Substitutions in a minibinder against a transposase helix-turn-helix protein

The target is the transposase putative helix-turn-helix domain-containing protein from Bacillales.

Target sequence: MLWSQKVFFRASKADLDRLYACNRESVRVWNECLRLAKEHFLQYGRWITKSELQKQTKRKFHLHSQSIQTVCHQYLFARQAAHHALQQGHPARYPYKKKKYFLTK

Starting binder sequence: SLDERGIRLLKIILRLVKAASFEDLEPILKIAERVVFAIRKKSSEVVSLATQIINSTIKKVKENAGKDARLRDNLVNHMMYIEGMVSKD

Predicted complex (target, then binder):
């Protein structure tokens, strides 16, 4: 299949290595969001705000700032989805589990 | 009503949290989660009671720093769950 070979040829070892490194660093961002939220809660008795979470994670990882922000938004989205379900009377859990890897699709 | 019974239970739970040792808090917070979830209207009284339960638990977590890290992590998760249910947003 000419299309399949063309797609396979476009991915170099160096490109794949960069994708895996970005995945590992994204996992670190997610786990840091979890840690910051727990520490903030112990200190203030409240969930960390979006702006404070973004402030605390900014420029702390080997990722472009938009990539860090995307992982923070994934955490915040999961948090809001659970909150919405609880408000509708459905059982739901907030994000709490550390990740080992992100699925790349 | 169910909400009035829930409020009475939260008052009992608050007394239990204040009296309990650190090692006994997790079952008490699990019950608190269920009661807060079941209360339909999160009135200012429900919010106040939940906040007091959380603050009392935080105090005991801080007093027992260095003990049983797994229990501490679970207690934080339970408190965040309760606060999330009573916060408006």
């Amino acid at each position: 299949m000419l299309w399949s070979q063309k797609v396979f040829f476009r991915a170099s070892k160096a490109d794949l290595d960069r994708l895996y490194a970005c995945n590992r660093e994204s996992v670190r961002v997610w786990n840091e969001c979890l840690r910051l939220a727990k520490e903030h809660f112990l200190q203030y008795g409240r969930w960390i705000t979006k702006s404070e979470l973004q402030k605390q994670t900014k420029r702390k990882f080997h990722l472009h700032s938009q990539s860090i922000q995307t992982v923070c938004h994934q955490y915040l989205f999961a948090r809001q989805a659970a909150h919405h379900a609880l408000q509708q009377g459905h059982p739901a859990r907030y994000p709490y589990k550390k990740k080992k890897y992100f699925l790349t699709k | 009503s169910l909400d009035e019974r829930g409020i009475r239970l939260l008052k009992i739970i608050l007394r239990l949290v204040k009296a309990a040792s650190f090692e006994d808090l997790e079952p008490i917070l699990k019950i608190a989660e269920r009661v807060v979830f079941a209360i339909r209207k999160k009135s200012s009284e429900v919010v106040s009671l939940a906040t007091q339960i959380i603050n009392s638990t935080i105090k005991k977590v801080k007093e027992n720093a260095g003990k049983d890290a797994r229990l501490r992590d679970n207690l934080v998760n339970h408190m965040m769950y309760i606060e999330g249910m009573v916060s408006k947003d």

All structures and effects on binding described here are computed rather than measured.

1. Does Asn77Asp, in helix 4 of the binder, strengthen binding to the target? Prediction: No, binding stays about the same. Asn77 only grazes the target's Lys38 and Tyr96, whereas the negatively charged aspartate forms a salt bridge with Lys38. Among other shifts, the binder's Asp73 loses its own bridge to that lysine, so one charge pair may simply replace another. The starting design remains the incumbent, the best design so far.

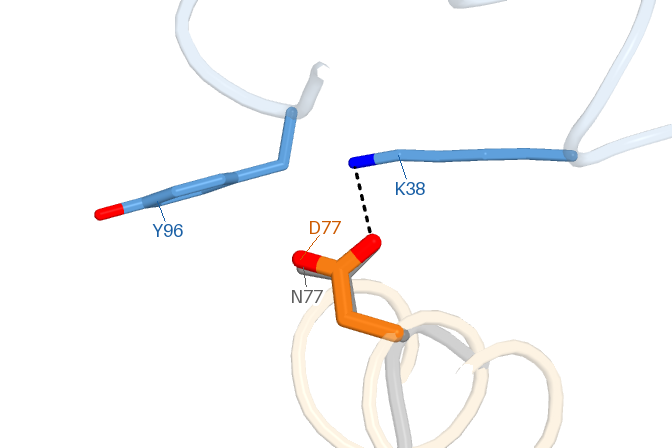
Asn77Asp beside the target's Lys38 and Tyr96, with the old side chain in gray, the new one in orange and target residues in blue. Here and below, any dashes link polar atoms that lie close in one sampled model; the text goes by what most predictions agree on, which may be fewer bonds.

2. If we introduce Asp73Asn and Glu83Leu, both in helix 4, should we expect the binder to improve? Prediction: No, expect a large decline. In the incumbent, Asp73 pairs with the target's Lys38, and Glu83 lies against the target's Phe41. The mutant cannot be placed reliably on the target, so its contacts are unknown. Removing two negative charges may be costly against a positively charged surface, but the effects of the two substitutions cannot be separated. Both are dropped.

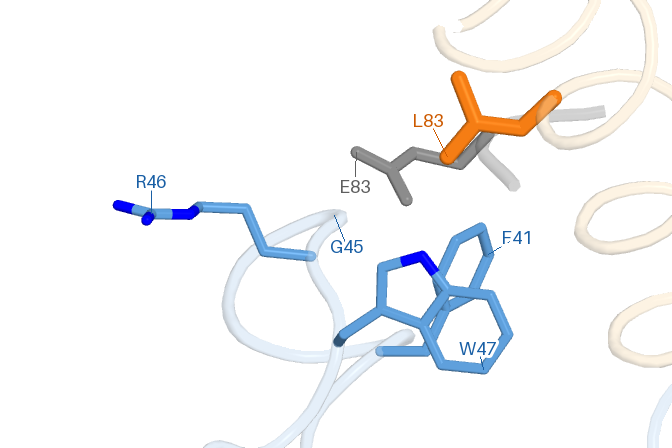
Glu83Leu with the target's Phe41, Gly45, Arg46 and Trp47.

3. With Asn77His, would the binder hold the target more firmly? Prediction: No, about as firmly as before. The histidine ring rests against the target's Tyr96, which asparagine only brushes. That extra packing apparently adds little, and the incumbent stands.

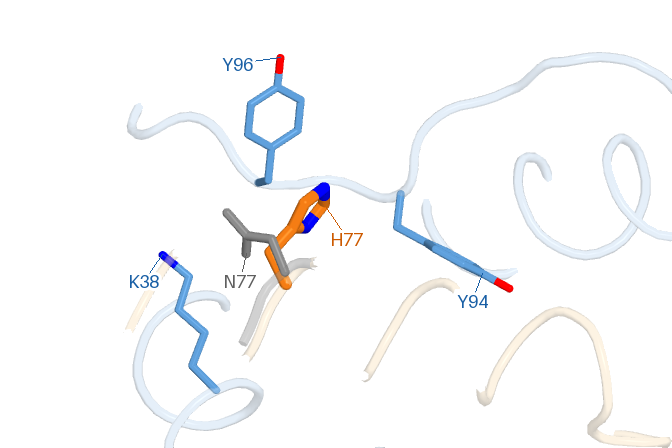
Asn77His near the target's Lys38, Tyr94 and Tyr96.

4. Do Gly84Tyr in helix 4 and Ser87Ile in the following loop strengthen binding? Prediction: No, binding is roughly unchanged. Gly84 makes backbone hydrogen bonds to the target's His83 and Tyr94. Tyrosine keeps the first, packs against the target's Trp47, Arg79 and His83, and hydrogen-bonds to the Arg79 backbone. Ile87, like serine, scarcely reaches His83. The contacts do not explain why the added packing brings no benefit, and neither substitution is kept.

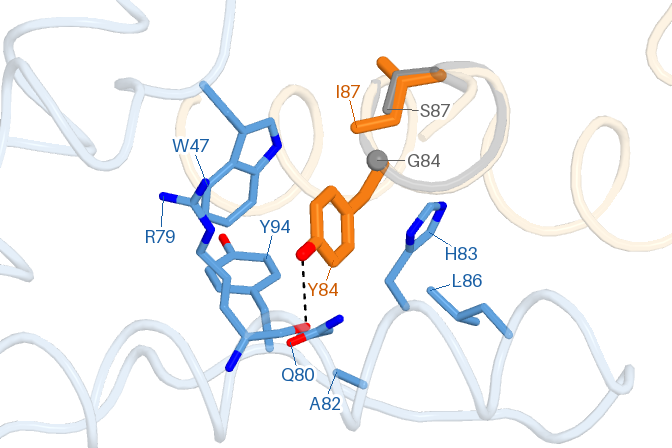
Gly84Tyr and Ser87Ile among target residues including Trp47, Arg79, His83 and Tyr94.

5. If we introduce the loop substitutions Ser43Thr and Asp68Gly, should we expect an improvement? Prediction: No, expect no meaningful change. Neither binder position has a lasting contact with the target before or after, which probably accounts for the result. The starting design is still the incumbent.

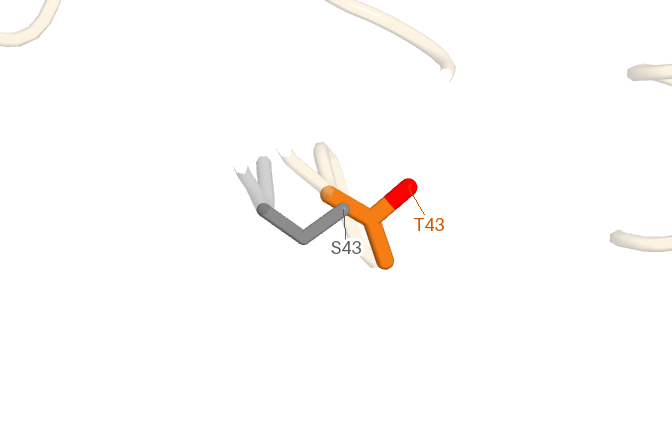
Ser43Thr, with no target residue close enough to be drawn.

6. Would a binder carrying Gly84Leu grip the target more firmly? Prediction: Yes, more firmly. Leucine retains the backbone hydrogen bond to the target's His83 and settles among Trp47, Ala82, His83, Leu86 and Tyr94. A branched nonpolar side chain plausibly fills a largely hydrophobic hollow that glycine leaves empty. The target's Tyr94 also gains hydrogen bonds with the binder's Asn77 and packing from its Met80. This mutant becomes the incumbent.

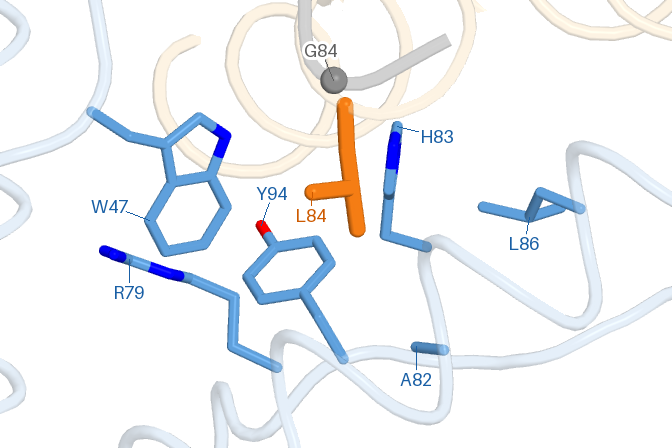
Gly84Leu with the target's Trp47, Arg79, Ala82, His83, Leu86 and Tyr94.

7. Does Leu84Tyr strengthen binding? Prediction: No, binding gets weaker. Tyrosine touches most of the same target residues, but trades Ala82 for Arg79, to whose backbone it hydrogen-bonds. The binder's Glu83 also comes away from the target's Trp47. The long, flat ring probably fits the hollow less well than leucine does, despite the added hydrogen bond. Leu84 stays.

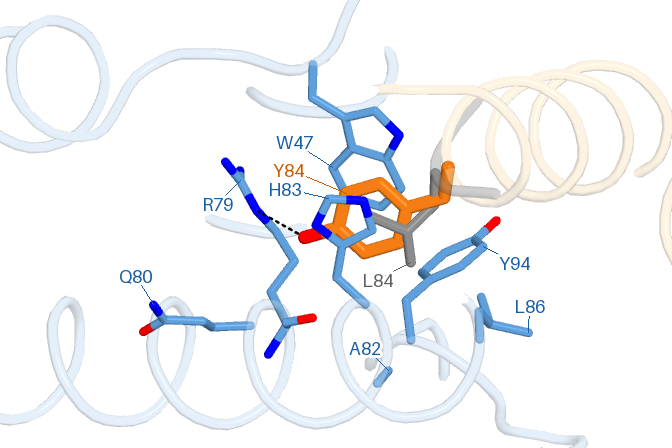
Leu84Tyr among target residues including Trp47, Arg79, Ala82 and His83.

8. If we introduce Ile58Leu in helix 3, should we expect a better binder? Prediction: No, expect much the same binding. The side chain moves from the target's Phe41 to its Leu42, while the binder's Val61 loses touch with Leu42 and some hydrogen bonds rearrange elsewhere. Exchanging one nonpolar contact for another appears to be an even trade, and Ile58 is retained.

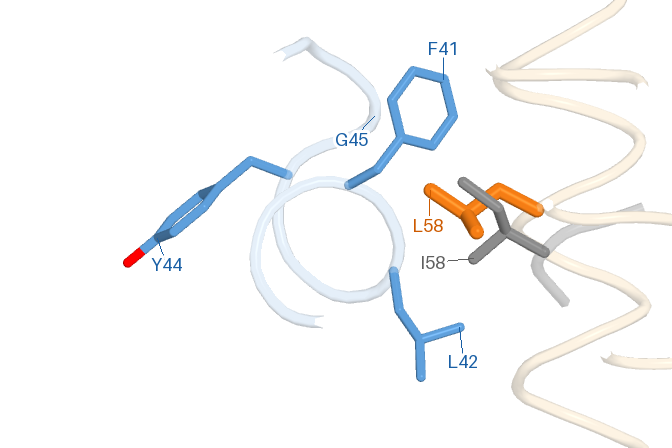
Ile58Leu beside the target's Phe41, Leu42, Tyr44 and Gly45.

9. With Met79Phe and Met80Ile in helix 4, would the binder hold on more firmly? Prediction: No, less firmly. Phe79 keeps methionine's contact with the target's Phe41 and adds Leu42. Met80, however, spans the target's Ala37, Lys38, Phe41, Trp47 and Tyr94 and makes a backbone hydrogen bond to Trp47, whereas Ile80 only packs against Lys38 and Trp47. The binder's Asn77 also loses its bonds to Tyr94. Isoleucine's shorter reach is a likely cause, though neither substitution is tested alone. Both methionines stay.

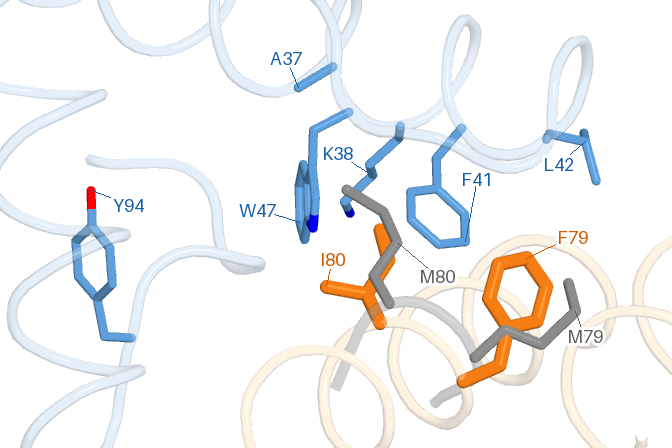
Met79Phe and Met80Ile with the target's Ala37, Lys38, Phe41, Leu42, Trp47 and Tyr94.

10. Do Tyr81Gln in helix 4 and Lys88His in the terminal loop strengthen binding? Prediction: No, binding stays about level. Tyr81 lies against the target's Leu86 and Tyr94 and hydrogen-bonds to the Ala92 backbone. Glutamine gives up Leu86, but adds a bond to the Tyr94 backbone and contact with the target's Arg93. Lys88 skims the target's His83, and His88 has no steady partner. With some contacts also lost elsewhere, gains and losses seem to cancel. The incumbent is unchanged.

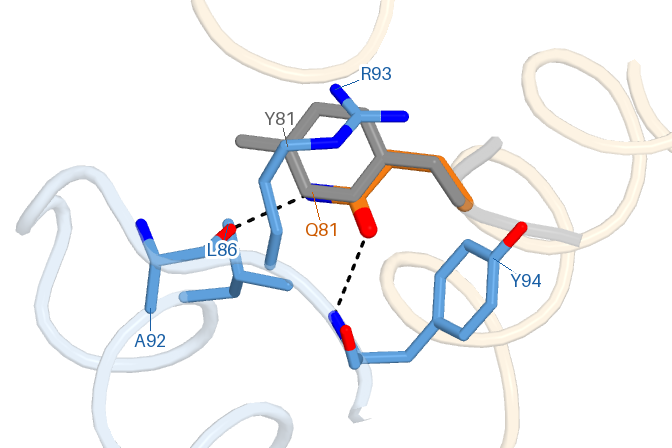
Tyr81Gln beside the target's Leu86, Ala92, Arg93 and Tyr94.

11. If we introduce Val76Asp in helix 4, should we expect the binder to improve? Prediction: No, expect a steep decline. Val76 sits against the target's Lys38 and Leu42, and no dependable bound arrangement emerges for the mutant. Although a lysine is nearby, aspartate probably pays heavily for shedding water beside a leucine and the lysine's hydrocarbon stem. Val76 is kept.

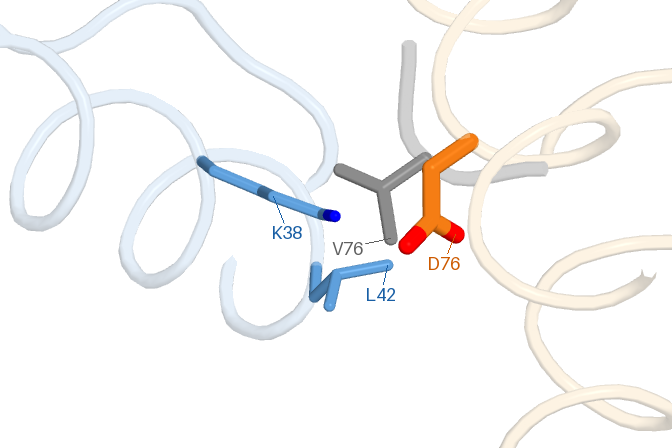
Val76Asp with the target's Lys38 and Leu42.

12. Would Phe37Arg, in helix 2, give the binder a firmer hold? Prediction: No, a looser one. Phe37 covers the target's Leu86 and the loop residues Gly89, His90 and Pro91, while arginine finds no persistent contact. A flexible, charged side chain seems a poor replacement for an aromatic face on this patch. The incumbent keeps Phe37.

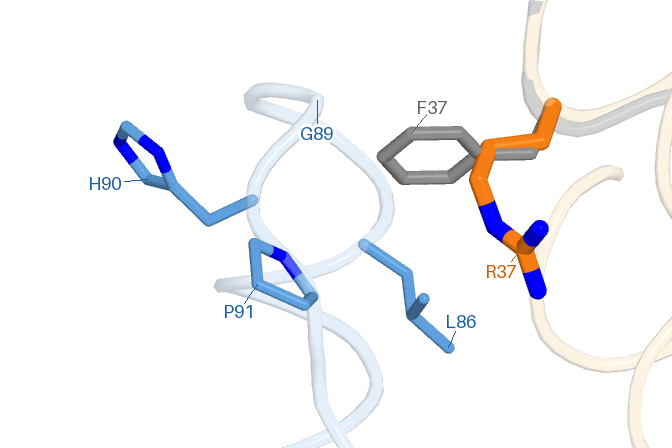
Phe37Arg near the target's Leu86, Gly89, His90 and Pro91.

13. Does Leu84Ser strengthen binding? Prediction: No, binding weakens. Serine keeps the backbone hydrogen bond to the target's His83 and adds one from its side chain, but all of leucine's packing disappears. Together with the glycine and tyrosine results, this suggests that a well-fitting nonpolar shape matters more here than an extra hydrogen bond. Leucine is retained.

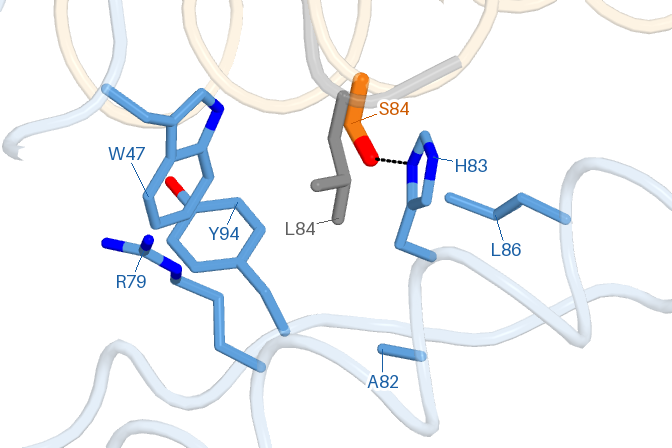
Leu84Ser among target residues including Trp47, His83, Leu86 and Tyr94.

14. If we introduce Asn77Asp and Tyr81Gln together, should we expect an improvement? Prediction: Yes, expect a large one. Asn77 hydrogen-bonds to the target's Tyr94; aspartate keeps the side-chain bond and takes over the Lys38 salt bridge from the binder's Asp73. Gln81 gives up tyrosine's packing against the target's Leu86 and Tyr94, but bonds to the backbones of both Ala92 and Tyr94 and rests against Arg93. Neither substitution helps earlier, Asn77Asp in the Gly84 design or Tyr81Gln alongside Lys88His. They may reinforce each other around Tyr94, or Asp77 may need Leu84 in place, so neither can take sole credit. This mutant becomes the incumbent.

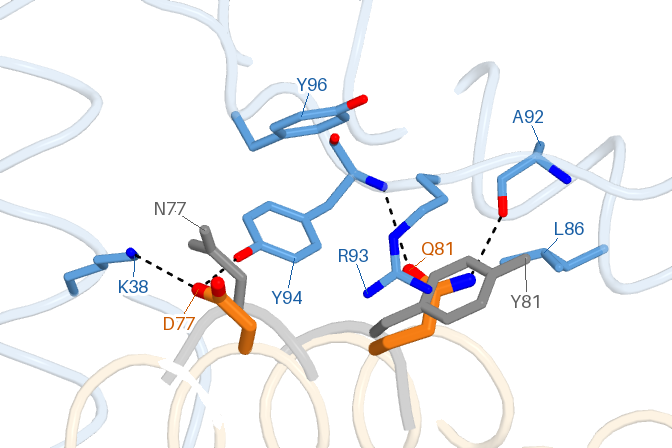
Asn77Asp and Tyr81Gln with the target's Lys38, Leu86, Ala92, Arg93, Tyr94 and Tyr96.

15. With the reversions Asp77Asn and Leu84Gly, would the binder hold the target more firmly? Prediction: No, less firmly. At position 77, the salt bridge to the target's Lys38 becomes a hydrogen bond and the bond to Tyr94 is lost, although the binder's Asp73 regains its bridge. Glycine forfeits leucine's packing against the target's Arg79, Ala82, His83, Leu86 and Tyr94. Gln81, the only remaining difference from the start, thus seems unable to sustain the gain alone. The incumbent stands.

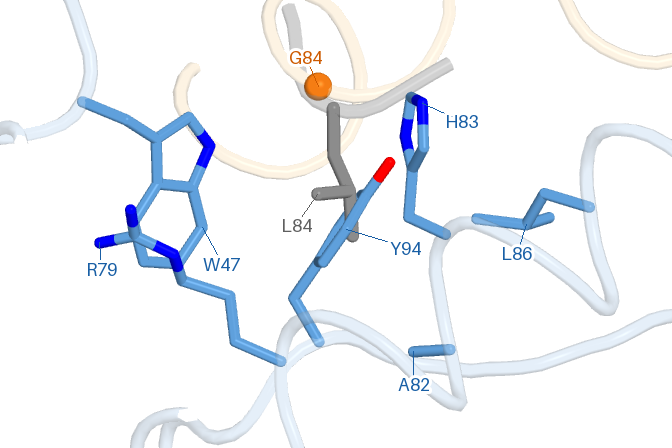
Leu84Gly among target residues including Arg79, Ala82, His83, Leu86 and Tyr94.

16. Do Gln81Met and Asp89Arg, the latter at the binder's C-terminus, strengthen binding? Prediction: No, binding stays about the same. Methionine replaces glutamine's hydrogen bonds with broader packing against the target's Leu86, Arg93 and Tyr94. Arg89 loses aspartate's hydrogen bond to the target's His83 and only grazes Gln80, and the salt bridge between the binder's Glu33 and the target's Arg93 breaks. Nonpolar contact may make up for the polar losses. Neither substitution is carried forward.

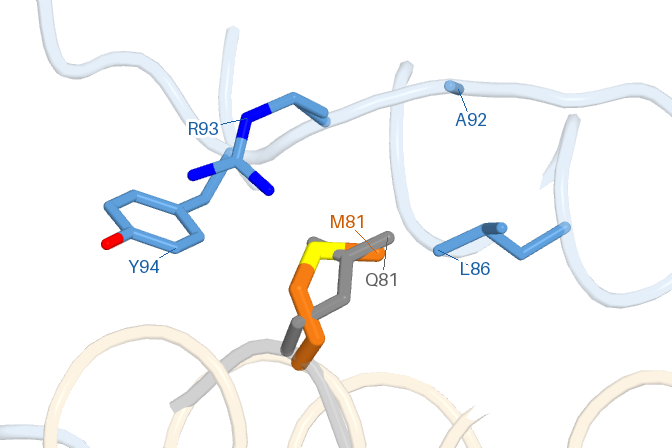
Gln81Met beside the target's Leu86, Ala92, Arg93 and Tyr94.

The best design overall is mutant 14, which carries Asn77Asp, Tyr81Gln and Gly84Leu. It is predicted to bind far better than the starting design, and its interface is modelled with confidence.

Final binder sequence: SLDERGIRLLKIILRLVKAASFEDLEPILKIAERVVFAIRKKSSEVVSLATQIINSTIKKVKENAGKDARLRDNLVDHMMQIELMVSKD

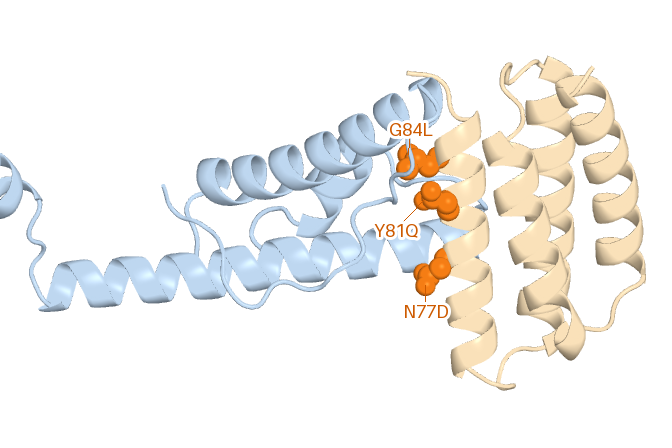
The whole final complex, with the target in pale blue, the binder in pale orange and the side chains from Asn77Asp, Tyr81Gln and Gly84Leu as orange spheres.

Against this target, the predictions favor an interface built around binder helix 4, with nonpolar side chains that fit closely. Position 84 does better with leucine than with glycine, serine or tyrosine in the hollow by the target's Ala82, His83, Leu86 and Tyr94. The binder's Met79 and Met80 are best kept, with the long, flexible Met80 reaching the target's Phe41, Trp47 and Tyr94, and position 76 suits a small hydrophobic residue such as valine. From the other helices, the binder's aromatic Phe37 covers the target loop from Gly89 to Pro91, while its Ile54, Ile58 and Val61 meet the target's Phe41 and Leu42.

With Leu84 in place, the predictions also favor a polar pair on the binder: Asp77, linking the target's Lys38 and Tyr94, and Gln81, bonding to the backbone of the target's Ala92 and Tyr94, although methionine appears tolerated at 81. The loop substitutions tried show no predicted benefit. The changes to avoid are placing a charge at a nonpolar contact, as in Val76Asp or Phe37Arg, combining Asp73Asn with Glu83Leu, and combining Met79Phe with Met80Ile.